The surface this binder covers runs from a short, tryptophan-rich stretch of helix, across neighbouring strands that add more aromatic side chains, to loops full of proline and arginine. It is greasy in the middle and positively charged in places. It belongs to a DUF1905 domain-containing protein from Streptomyces, and the binder is a nanobody. Structures and binding outcomes alike are computed here; none has been measured.

Target sequence: MSIVTRLHIDNGELTVRLPWRWALAARRRTVRLPLRFVDEVRVEPNWWRAVRPRPDPGYRFRPGRWCVGEIKHTRGRDFIALRARGPALVVSTSGRQAPYTRLALSTADPEADAARIRQGAKT
Starting binder sequence, the first template: EVQLQESGGGLVQAGGSLRLSCAASGSTGGIFLAGWYRQAPGKQREVVAVIIFGGTTEYVDSVKGRFTISRDNAKNTVYLQMNSLKPEDTAVYYCNVLFASYDGTEEWGKGTLVTVSS

Co-folded model of the target and the binder:
């Protein structure tokens, strides 16, 4: 069984639940994003392209296993939780009140999850 | 402004070798991530090989054991050594580089054609 994040949408909010090992690395179990902030949802076929290039990254990386954490940048912060292989679900946000500028996540079915998030954001 | 220039493509017989180079001109604070991608006629561009942050390399399965990606940071150059070439490797090869900066800068080369004859 592949270790990935689990996504739930309820009451207009996206909840991302991390596997325990990733939660230890990220120092948090869940990440929440109100859907009203969602701007674009895409599936990035190459997970490494979802990691914002920074000289002093705030994430932890174990090659072939996982890449998790926050990436602070000039316009806010990204959250990443990646299995370090395969595609990544990328959720971009808008509005200065958004808790994140971008989420980059490994999920079991990124295309299905992207569709669910897009549909939820329309409401 | 940074520009990427690929070189080393050409026509080669099946079983032969080529070495692609991708030189970055300009200064942007160093290479964060670099890779080679290819696009055959009528197909979408696909990853071939990448050097990920921390020096880890990844390859598409069809080239494992035959292709080797490397880089020379002093020259801001990325290489792809292609051995045991097959006609299926025929494509335009593009280098792609993400540079380390506060906002990050991604650049693509213009492409170099590799043709492998049977």
């Amino acid at each position: 069984m592949s270790i990935v994040t689990r996504l739930h949408i309820d009451n207009g909010e996206l909840t991302v639940r991390l596997p325990w090992r990733w939660a230890l690395a990220a120092r948090r179990r869940t990440v929440r994003l109100p859907l009203r902030f969602v701007d674009e949802v895409r599936v990035e076929p190459n997970w490494w392209r979802a990691v914002r290039p920074r000289p002093d990254p705030g994430y932890r990386f174990r090659p072939g296993r996982w890449c998790v954490g926050e990436i602070k940048h000039t316009r806010g912060r990204d959250f990443i939780a990646l299995r370090a292989r395969g595609p990544a679900l990328v959720v971009s946000t808008s509005g200065r009140q958004a808790p994140y500028t971008r989420l980059a996540l490994s999920t079991a079915d990124p295309e299905a999850d992207a569709a669910r998030i897009r549909q939820g954001a329309k409401t | 402004e940074v520009q990427l220039q690929e070189s080393g493509g050409g026509l080669v017989q099946a079983g032969g070798s080529l070495r692609l180079s991708c030189a970055a001109s300009g200064s942007t604070g160093g290479i964060f991530l670099a890779g080679w991608y290819r696009q055959a006629p009528g197909k979408q561009r696909e990853v071939v090989a990448v050097i990920i942050f921390g020096g880890t390399t990844e390859y598409v399965d069809s080239v494992k054991g035959r292709f080797t990606i490397s880089r020379d940071n002093a020259k801001n150059t990325v290489y792809l050594q292609m051995n045991s070439l097959k006609p299926e490797d025929t494509a335009v090869y593009y280098c792609n580089v993400l540079f380390a900066s506060y906002d990050g800068t991604e650049e693509w080369g213009k492409g170099t054609l590799v043709t492998v004859s049977s």

Residues are numbered sequentially along each chain, so antibody numbering schemes do not apply.

Q: How does the starting binder hold the target?

A: In the model, CDR2 does much of the greasy work. The binder's Phe53 sits among the target's Trp47, Val51, Tyr59, Phe61 and Cys67, while Ile52 rests on Trp47, Trp48 and Phe61. Val50 and, from CDR1, Leu33 both press on the target's Trp48, Phe32 covers its Pro53, and Thr56 lies against its Pro63. CDR3 brings polar contacts: Glu106 forms a salt bridge with the target's Arg49, Asn96 hydrogen-bonds to the same arginine, and Asp103 hydrogen-bonds to Thr74. Leu98 leans on Pro53.

Q: Round 1 makes two replacements in CDR3, S101V + D103R. Is there any binding benefit?

A: None; the pair is a predicted liability, and the template stays. Ser101 had no steady contact with the target, but Asp103 had its hydrogen bond to the target's Thr74. The model cannot place the new side chains reliably. A likely factor is charge: arginine puts a positive group near the target's own arginines, where an acid had been.

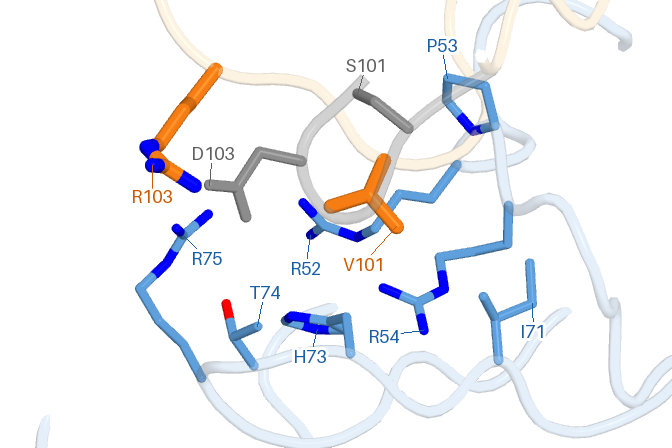
S101V + D103R, laid onto the earlier design's pose, with the old side chains gray, the new ones orange and the target's residues, including Arg52, Arg54, Thr74 and Arg75, blue. Only one of the repeated predictions is pictured each time, with dashes for its possible hydrogen bonds; a bond that most other predictions lack is treated as absent in the text.

Q: Round 2 stays in CDR3 with Y102E + G104F. Is the result a worse binder than the template?

A: Yes, it is predicted to bind far worse, so the template is kept. Tyr102 had no steady contact and Gly104 only grazed the target's Pro53, so the old contacts do not explain so large a drop, and the new pose is too uncertain to help. Possibly the loop needs the freedom that glycine, with no side chain, allows.

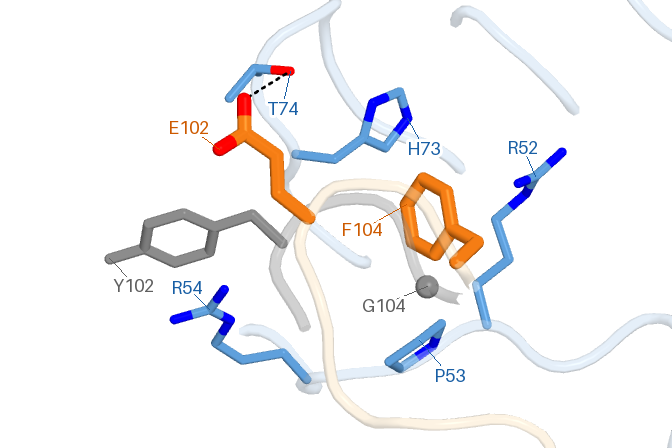
Y102E + G104F, shown with the target's Arg52, Pro53, Arg54, His73 and Thr74.

Q: Round 3 pairs L33V in CDR1 with T56Q in CDR2. Does this variant enhance binding to the target?

A: Yes, predicted binding is enhanced, and this becomes the new template. Val33 still presses on the target's Trp48. Gln56 keeps Thr56's contact with Pro63, adds Phe61, and its side chain hydrogen-bonds to the backbone of Gly64. Two contacts disappear: the binder's Val47 with Trp48, and Ile52 with Phe61. The longer, polar glutamine plausibly helps, though the two replacements were not separated.

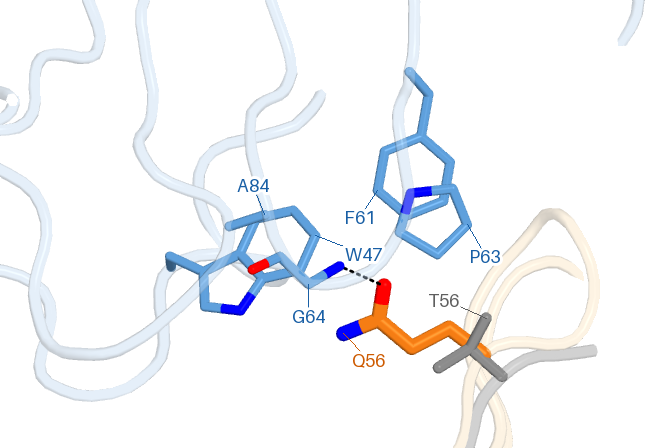
T56Q, shown with the target's Trp47, Phe61, Pro63, Gly64 and Ala84.

Q: Round 4 makes neighbouring replacements in CDR3, L98A + F99Y. Does the variant outperform the template?

A: No, it is predicted to underperform by a wide margin, and the template stands. Both old side chains made only light contact, Leu98 with the target's Arg49 and Phe99 with its Pro53. The new arrangement is not modelled dependably. Alanine offers much less greasy surface than leucine, which may matter, but the contacts alone do not account for the size of the loss.

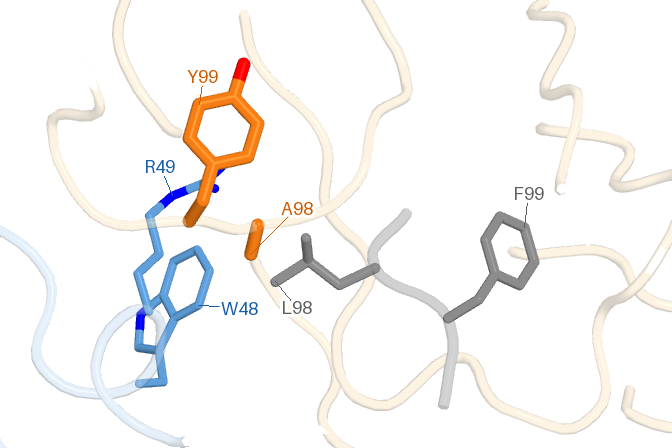
L98A + F99Y, laid onto the earlier design's pose, with the target's Trp48 and Arg49.

Q: Round 5 combines V50F in CDR2 with Y102N in CDR3. How is the favourability of binding affected?

A: It is predicted to go down sharply; the template does not change. Val50 had been resting on the target's Trp48 and Tyr102 on its Thr74. Neither replacement has a trustworthy position in the model. Phenylalanine is much bulkier than valine and may not fit where Val50 did, while asparagine lacks tyrosine's ring. Which one matters more is unresolved.

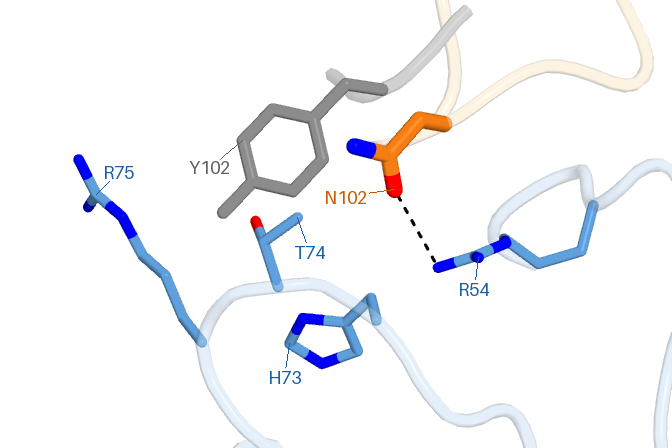
Y102N, shown with the target's Arg54, His73, Thr74 and Arg75.

Q: Round 6 puts leucine at two CDR2 positions, F53L + Q56L. What happens to binding?

A: It likely goes down, and by a lot, so the template is retained. Phe53 was the binder's broadest contact, touching the target's Trp47, Val51, Tyr59, Phe61 and Cys67. Gln56 held Phe61 and Pro63 and hydrogen-bonded to the backbone of Gly64. The variant's pose is unreliable, but leucine has neither phenylalanine's aromatic ring nor glutamine's hydrogen-bonding group.

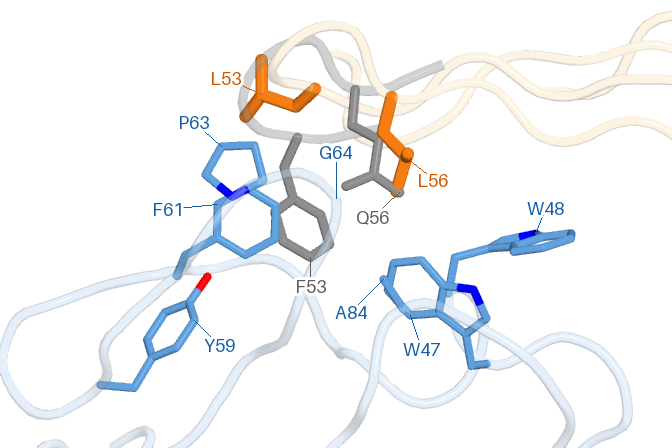
F53L + Q56L, shown with the target's Trp47, Trp48, Tyr59, Phe61, Pro63, Gly64 and Ala84.

Q: Round 7 enlarges two CDR3 side chains, A100L + Y102W. Any binding benefit?

A: No benefit, no harm, by prediction; the template is not replaced. Ala100 had grazed the target's Pro53 and Pro55, whereas Leu100 settles on Arg54. Trp102 keeps Tyr102's contact with Thr74, and its backbone hydrogen-bonds to Arg54. Tryptophan preserves the aromatic character of tyrosine, which may be why the swap is tolerated.

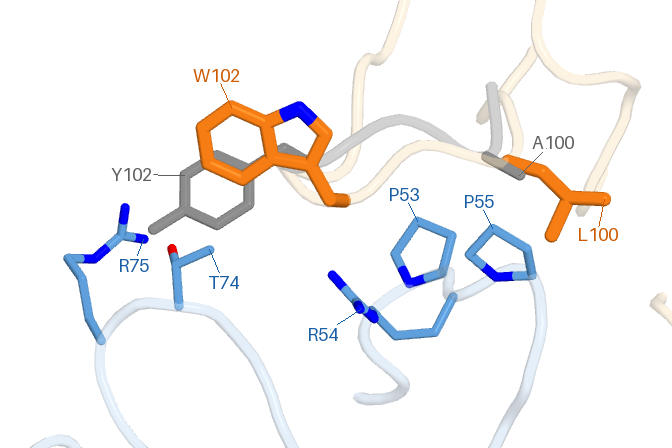
A100L + Y102W, shown with the target's Pro53, Arg54, Pro55, Thr74 and Arg75.

Q: Round 8 tries L98N + E106P, both in CDR3. Is this a worse binder than the template?

A: Yes, it is predicted to bind far worse, and the template remains. Leu98 had only brushed the target's Arg49, but Glu106 had formed a salt bridge with that residue. The new pose cannot be trusted in detail. Still, proline carries no charge and cannot replace the salt bridge, a likely part of the loss. Asparagine's share is unknown.

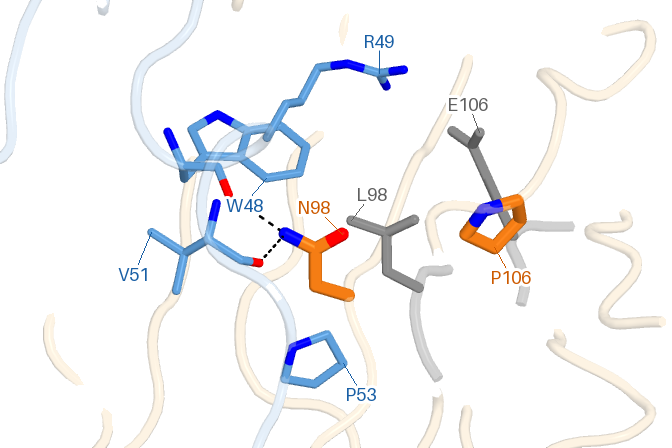
L98N + E106P, shown with the target's Trp48, Arg49, Val51 and Pro53.

Q: Round 9 makes three replacements, F32H in CDR1, I52V in CDR2 and L98I in CDR3. Does the variant enhance binding?

A: Yes, a predicted enhancement, and the variant becomes the template. His32 keeps Phe32's contacts with the target's Val51 and Pro53, and its side chain gains a hydrogen bond to the backbone of Val51. Val52 still covers Trp47 and Trp48. Ile98 lightly touches Trp48, Arg49 and Pro53, where Leu98 touched only Arg49. Asn96 loses its hydrogen bond to Arg49. Histidine's added polarity is a plausible contributor, but the three cannot be credited separately.

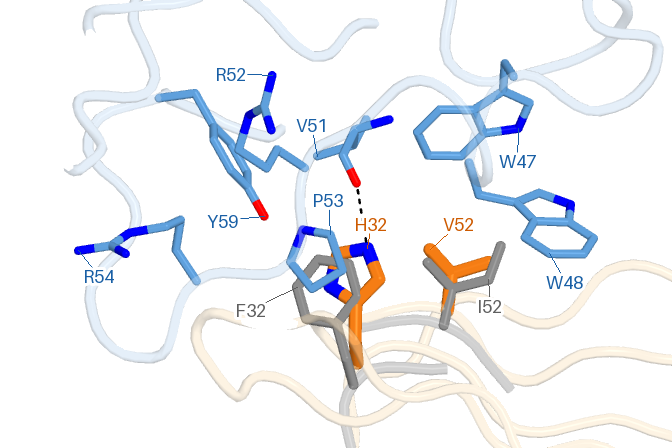
F32H + I52V, shown with the target's Trp47, Trp48, Val51, Arg52, Pro53, Arg54 and Tyr59.

Q: Round 10 pairs V33I in CDR1 with F99L in CDR3. Does it outperform the template?

A: No, it is predicted to underperform, so the template holds. The contacts say little about why. Ile33 presses on the target's Trp48 just as Val33 did, and Leu99 grazes Pro53 just as Phe99 did. The one recorded loss is indirect: the binder's His32 no longer rests on Val51. Isoleucine is slightly larger than valine, which might disturb the fit.

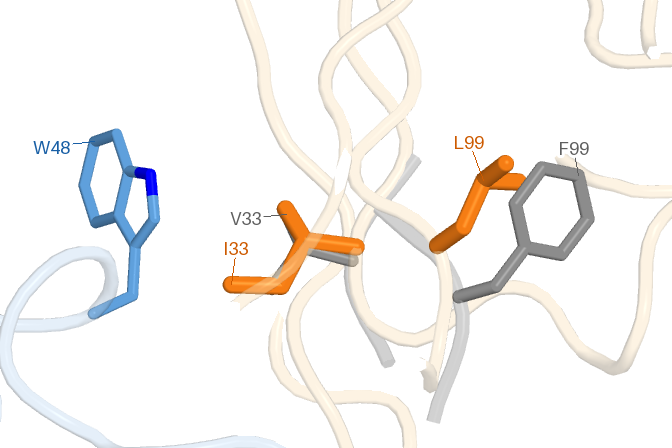
V33I + F99L, shown with the target's Trp48.

Q: Round 11 combines F53V in CDR2 with A100Y in CDR3. How does the favourability of binding change?

A: It is predicted to go down, and the template is unchanged. Val53 only skims the target's Tyr59 and Phe61, giving up Phe53's contacts with Trp47, Val51 and Cys67. Tyr100, by contrast, turns Ala100's light touches on Pro53, Arg54 and Pro55 into firm ones. Elsewhere, Val47 regains Trp48 and Asn96 regains its hydrogen bond to Arg49, while His32 loses Val51 and Tyr102 loses Arg54. The small valine probably leaves too much of the greasy surface uncovered.

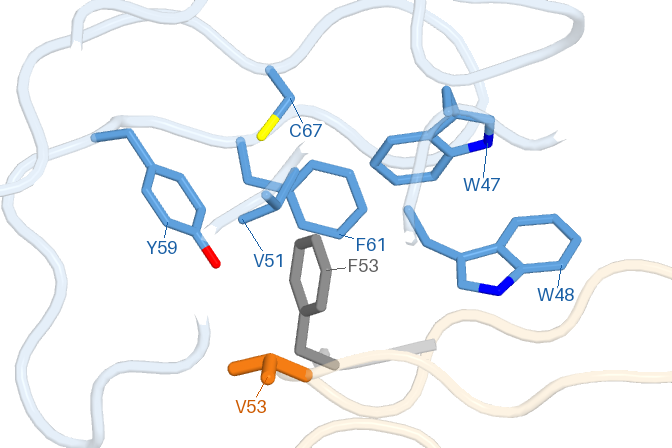
F53V, shown with the target's Trp47, Trp48, Val51, Tyr59, Phe61 and Cys67.

Q: Round 12 joins V33P in CDR1 to Y102R in CDR3. What happens to binding?

A: It likely goes down a great deal, and the template is kept. Val33 had pressed on the target's Trp48 and Tyr102 on its Arg54. The model offers no dependable view of what replaces them. Arginine brings a positive charge towards a positively charged target residue, a plausible problem, but proline may be equally to blame.

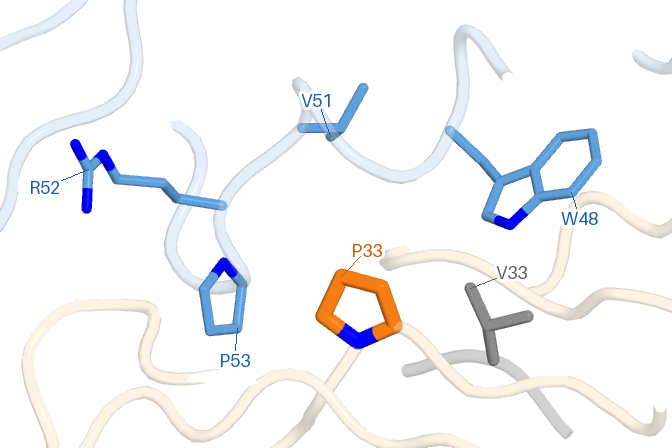
V33P, shown with the target's Trp48, Val51, Arg52 and Pro53.

Q: Round 13 pairs G54N in CDR2 with F99L in CDR3. Any binding benefit?

A: None; it is a predicted liability, and the template stays. The contacts do not explain this well. Asn54 rests on the target's Phe61, which Gly54 merely grazed, and the binder's Val47 and Glu58 both gain Trp48. Leu99 touches Pro53 as lightly as Phe99 did. Against that, His32 loses Val51 and Tyr102 loses Arg54. Extra contacts evidently need not mean better predicted binding.

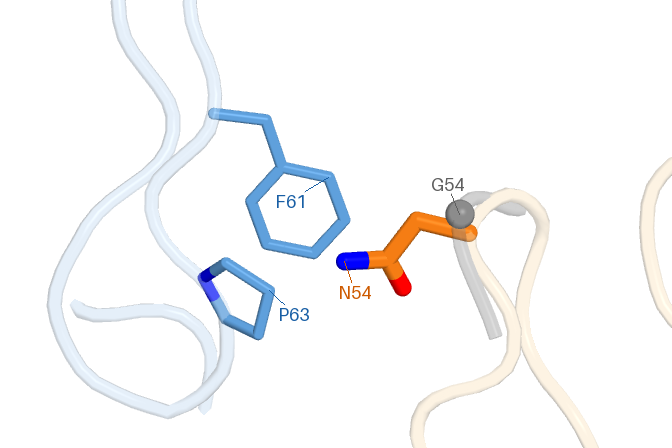
G54N, shown with the target's Phe61 and Pro63.

Q: Round 14 makes three replacements, F53I in CDR2 with Y102T + G104L in CDR3. Is it a worse binder than the template?

A: Yes, it is predicted to bind far worse, and the template survives. Phe53 had its wide contact with Trp47, Val51, Tyr59, Phe61 and Cys67 of the target, Tyr102 rested on Arg54, and Gly104 grazed Pro53. No reliable pose shows what remains. Two aromatic rings are lost at once, a likely cost, though the leucine at 104 could also contribute.

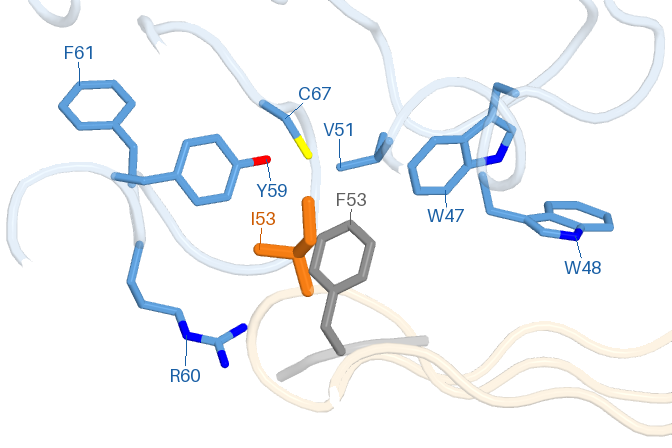
F53I, shown with the target's Trp47, Trp48, Val51, Tyr59, Arg60, Phe61 and Cys67.

Q: Round 15 returns to the end of CDR3 with G104S + E106M. Does it enhance binding?

A: No, it is predicted to reduce binding severely, so the template carries on. Gly104 had made slight contact with the target's Pro53, and Glu106 had its salt bridge with Arg49. The new positions are uncertain, but methionine is uncharged and cannot maintain that bridge, the likeliest reason on offer. Serine's effect is not isolated.

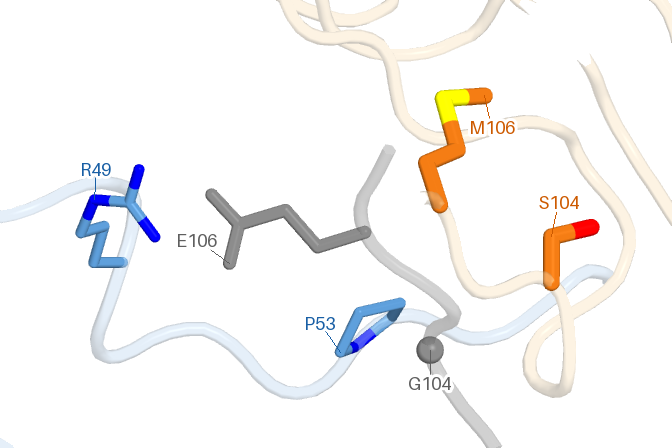
G104S + E106M, laid onto the earlier design's pose, with the target's Arg49 and Pro53.

Q: Round 16 fills out two small positions, G55L in CDR2 and A100Y in CDR3. Does the variant outperform the template?

A: Yes, it is predicted to outperform, and it becomes the template. Gly55 had no steady contact; Leu55 lies on the target's Phe61 and Pro63. Tyr100 rests firmly on Pro53, Arg54 and Pro55, which Ala100 only brushed. Phe53 gains Trp48 but loses Cys67, and Asn96 regains its hydrogen bond to Arg49. More greasy and aromatic surface probably helps here, with the credit shared.

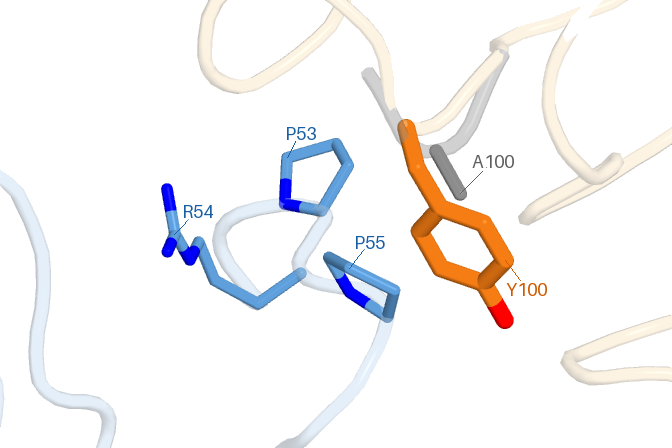
A100Y, shown with the target's Pro53, Arg54 and Pro55.

Q: Round 17 makes two CDR3 replacements, I98L + D103G. How is the favourability of binding affected?

A: It is predicted to go down, and the template is retained. Leu98 moves from the target's Pro53 to its Trp48. Asp103 had lightly touched Arg52, Pro53 and Thr74; Gly103 has no steady contact. His32 also loses Val51. Removing a negative charge beside an arginine may hurt, but the leucine cannot be excluded.

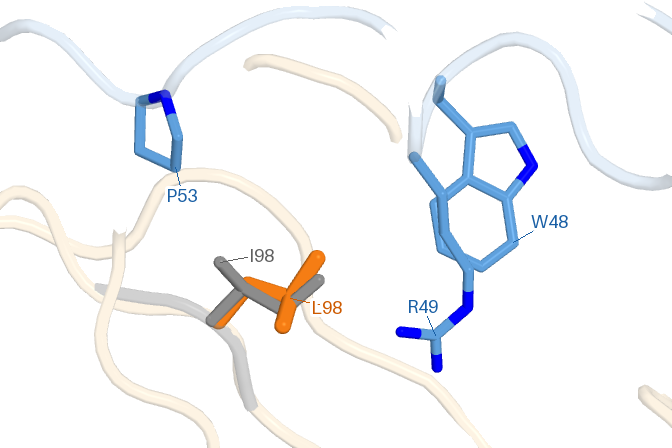
I98L, shown with the target's Trp48, Arg49 and Pro53.

Q: Which design finishes best?

A: The round 16 variant, predicted to bind far better than the starting binder. It carries F32H, L33V, I52V, G55L, T56Q, L98I and A100Y.

Final binder sequence: EVQLQESGGGLVQAGGSLRLSCAASGSTGGIHVAGWYRQAPGKQREVVAVIVFGLQTEYVDSVKGRFTISRDNAKNTVYLQMNSLKPEDTAVYYCNVIFYSYDGTEEWGKGTLVTVSS

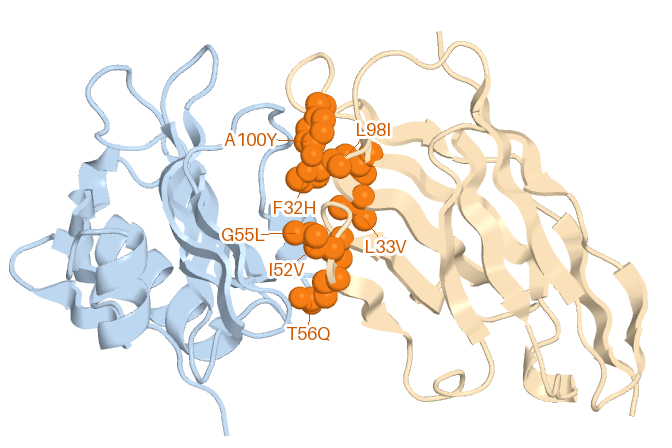
The whole final complex, with the target pale blue, the binder pale orange and the side chains that differ from the start as orange spheres.

Q: What does this target want from a binder?

A: The predictions favor an aromatic, greasy CDR2 core. Phe53 should stay: leucine, valine and isoleucine all accompanied losses, and the valine case is the clearest, since its partner A100Y later appeared in an improvement. Around it, small greasy side chains suit positions 33, 50 and 52 against the target's tryptophans, Leu55 suits Phe61 and Pro63, and Gln56 adds a polar hold on the backbone of Gly64.

In CDR3, Glu106 should keep its negative charge for the target's Arg49; both uncharged replacements came with large losses. Position 98 seems to want a branched, greasy side chain, position 100 accepts a tyrosine over the proline and arginine loop, and position 102 appears to need an aromatic ring. His32 adds a polar contact in CDR1.

Best avoided are positive charge at 102 or 103, proline at 33, and any replacement of Gly104. Changes at Phe99 also fared badly each time. Most of these replacements were tested in company, so these are leanings, not proofs.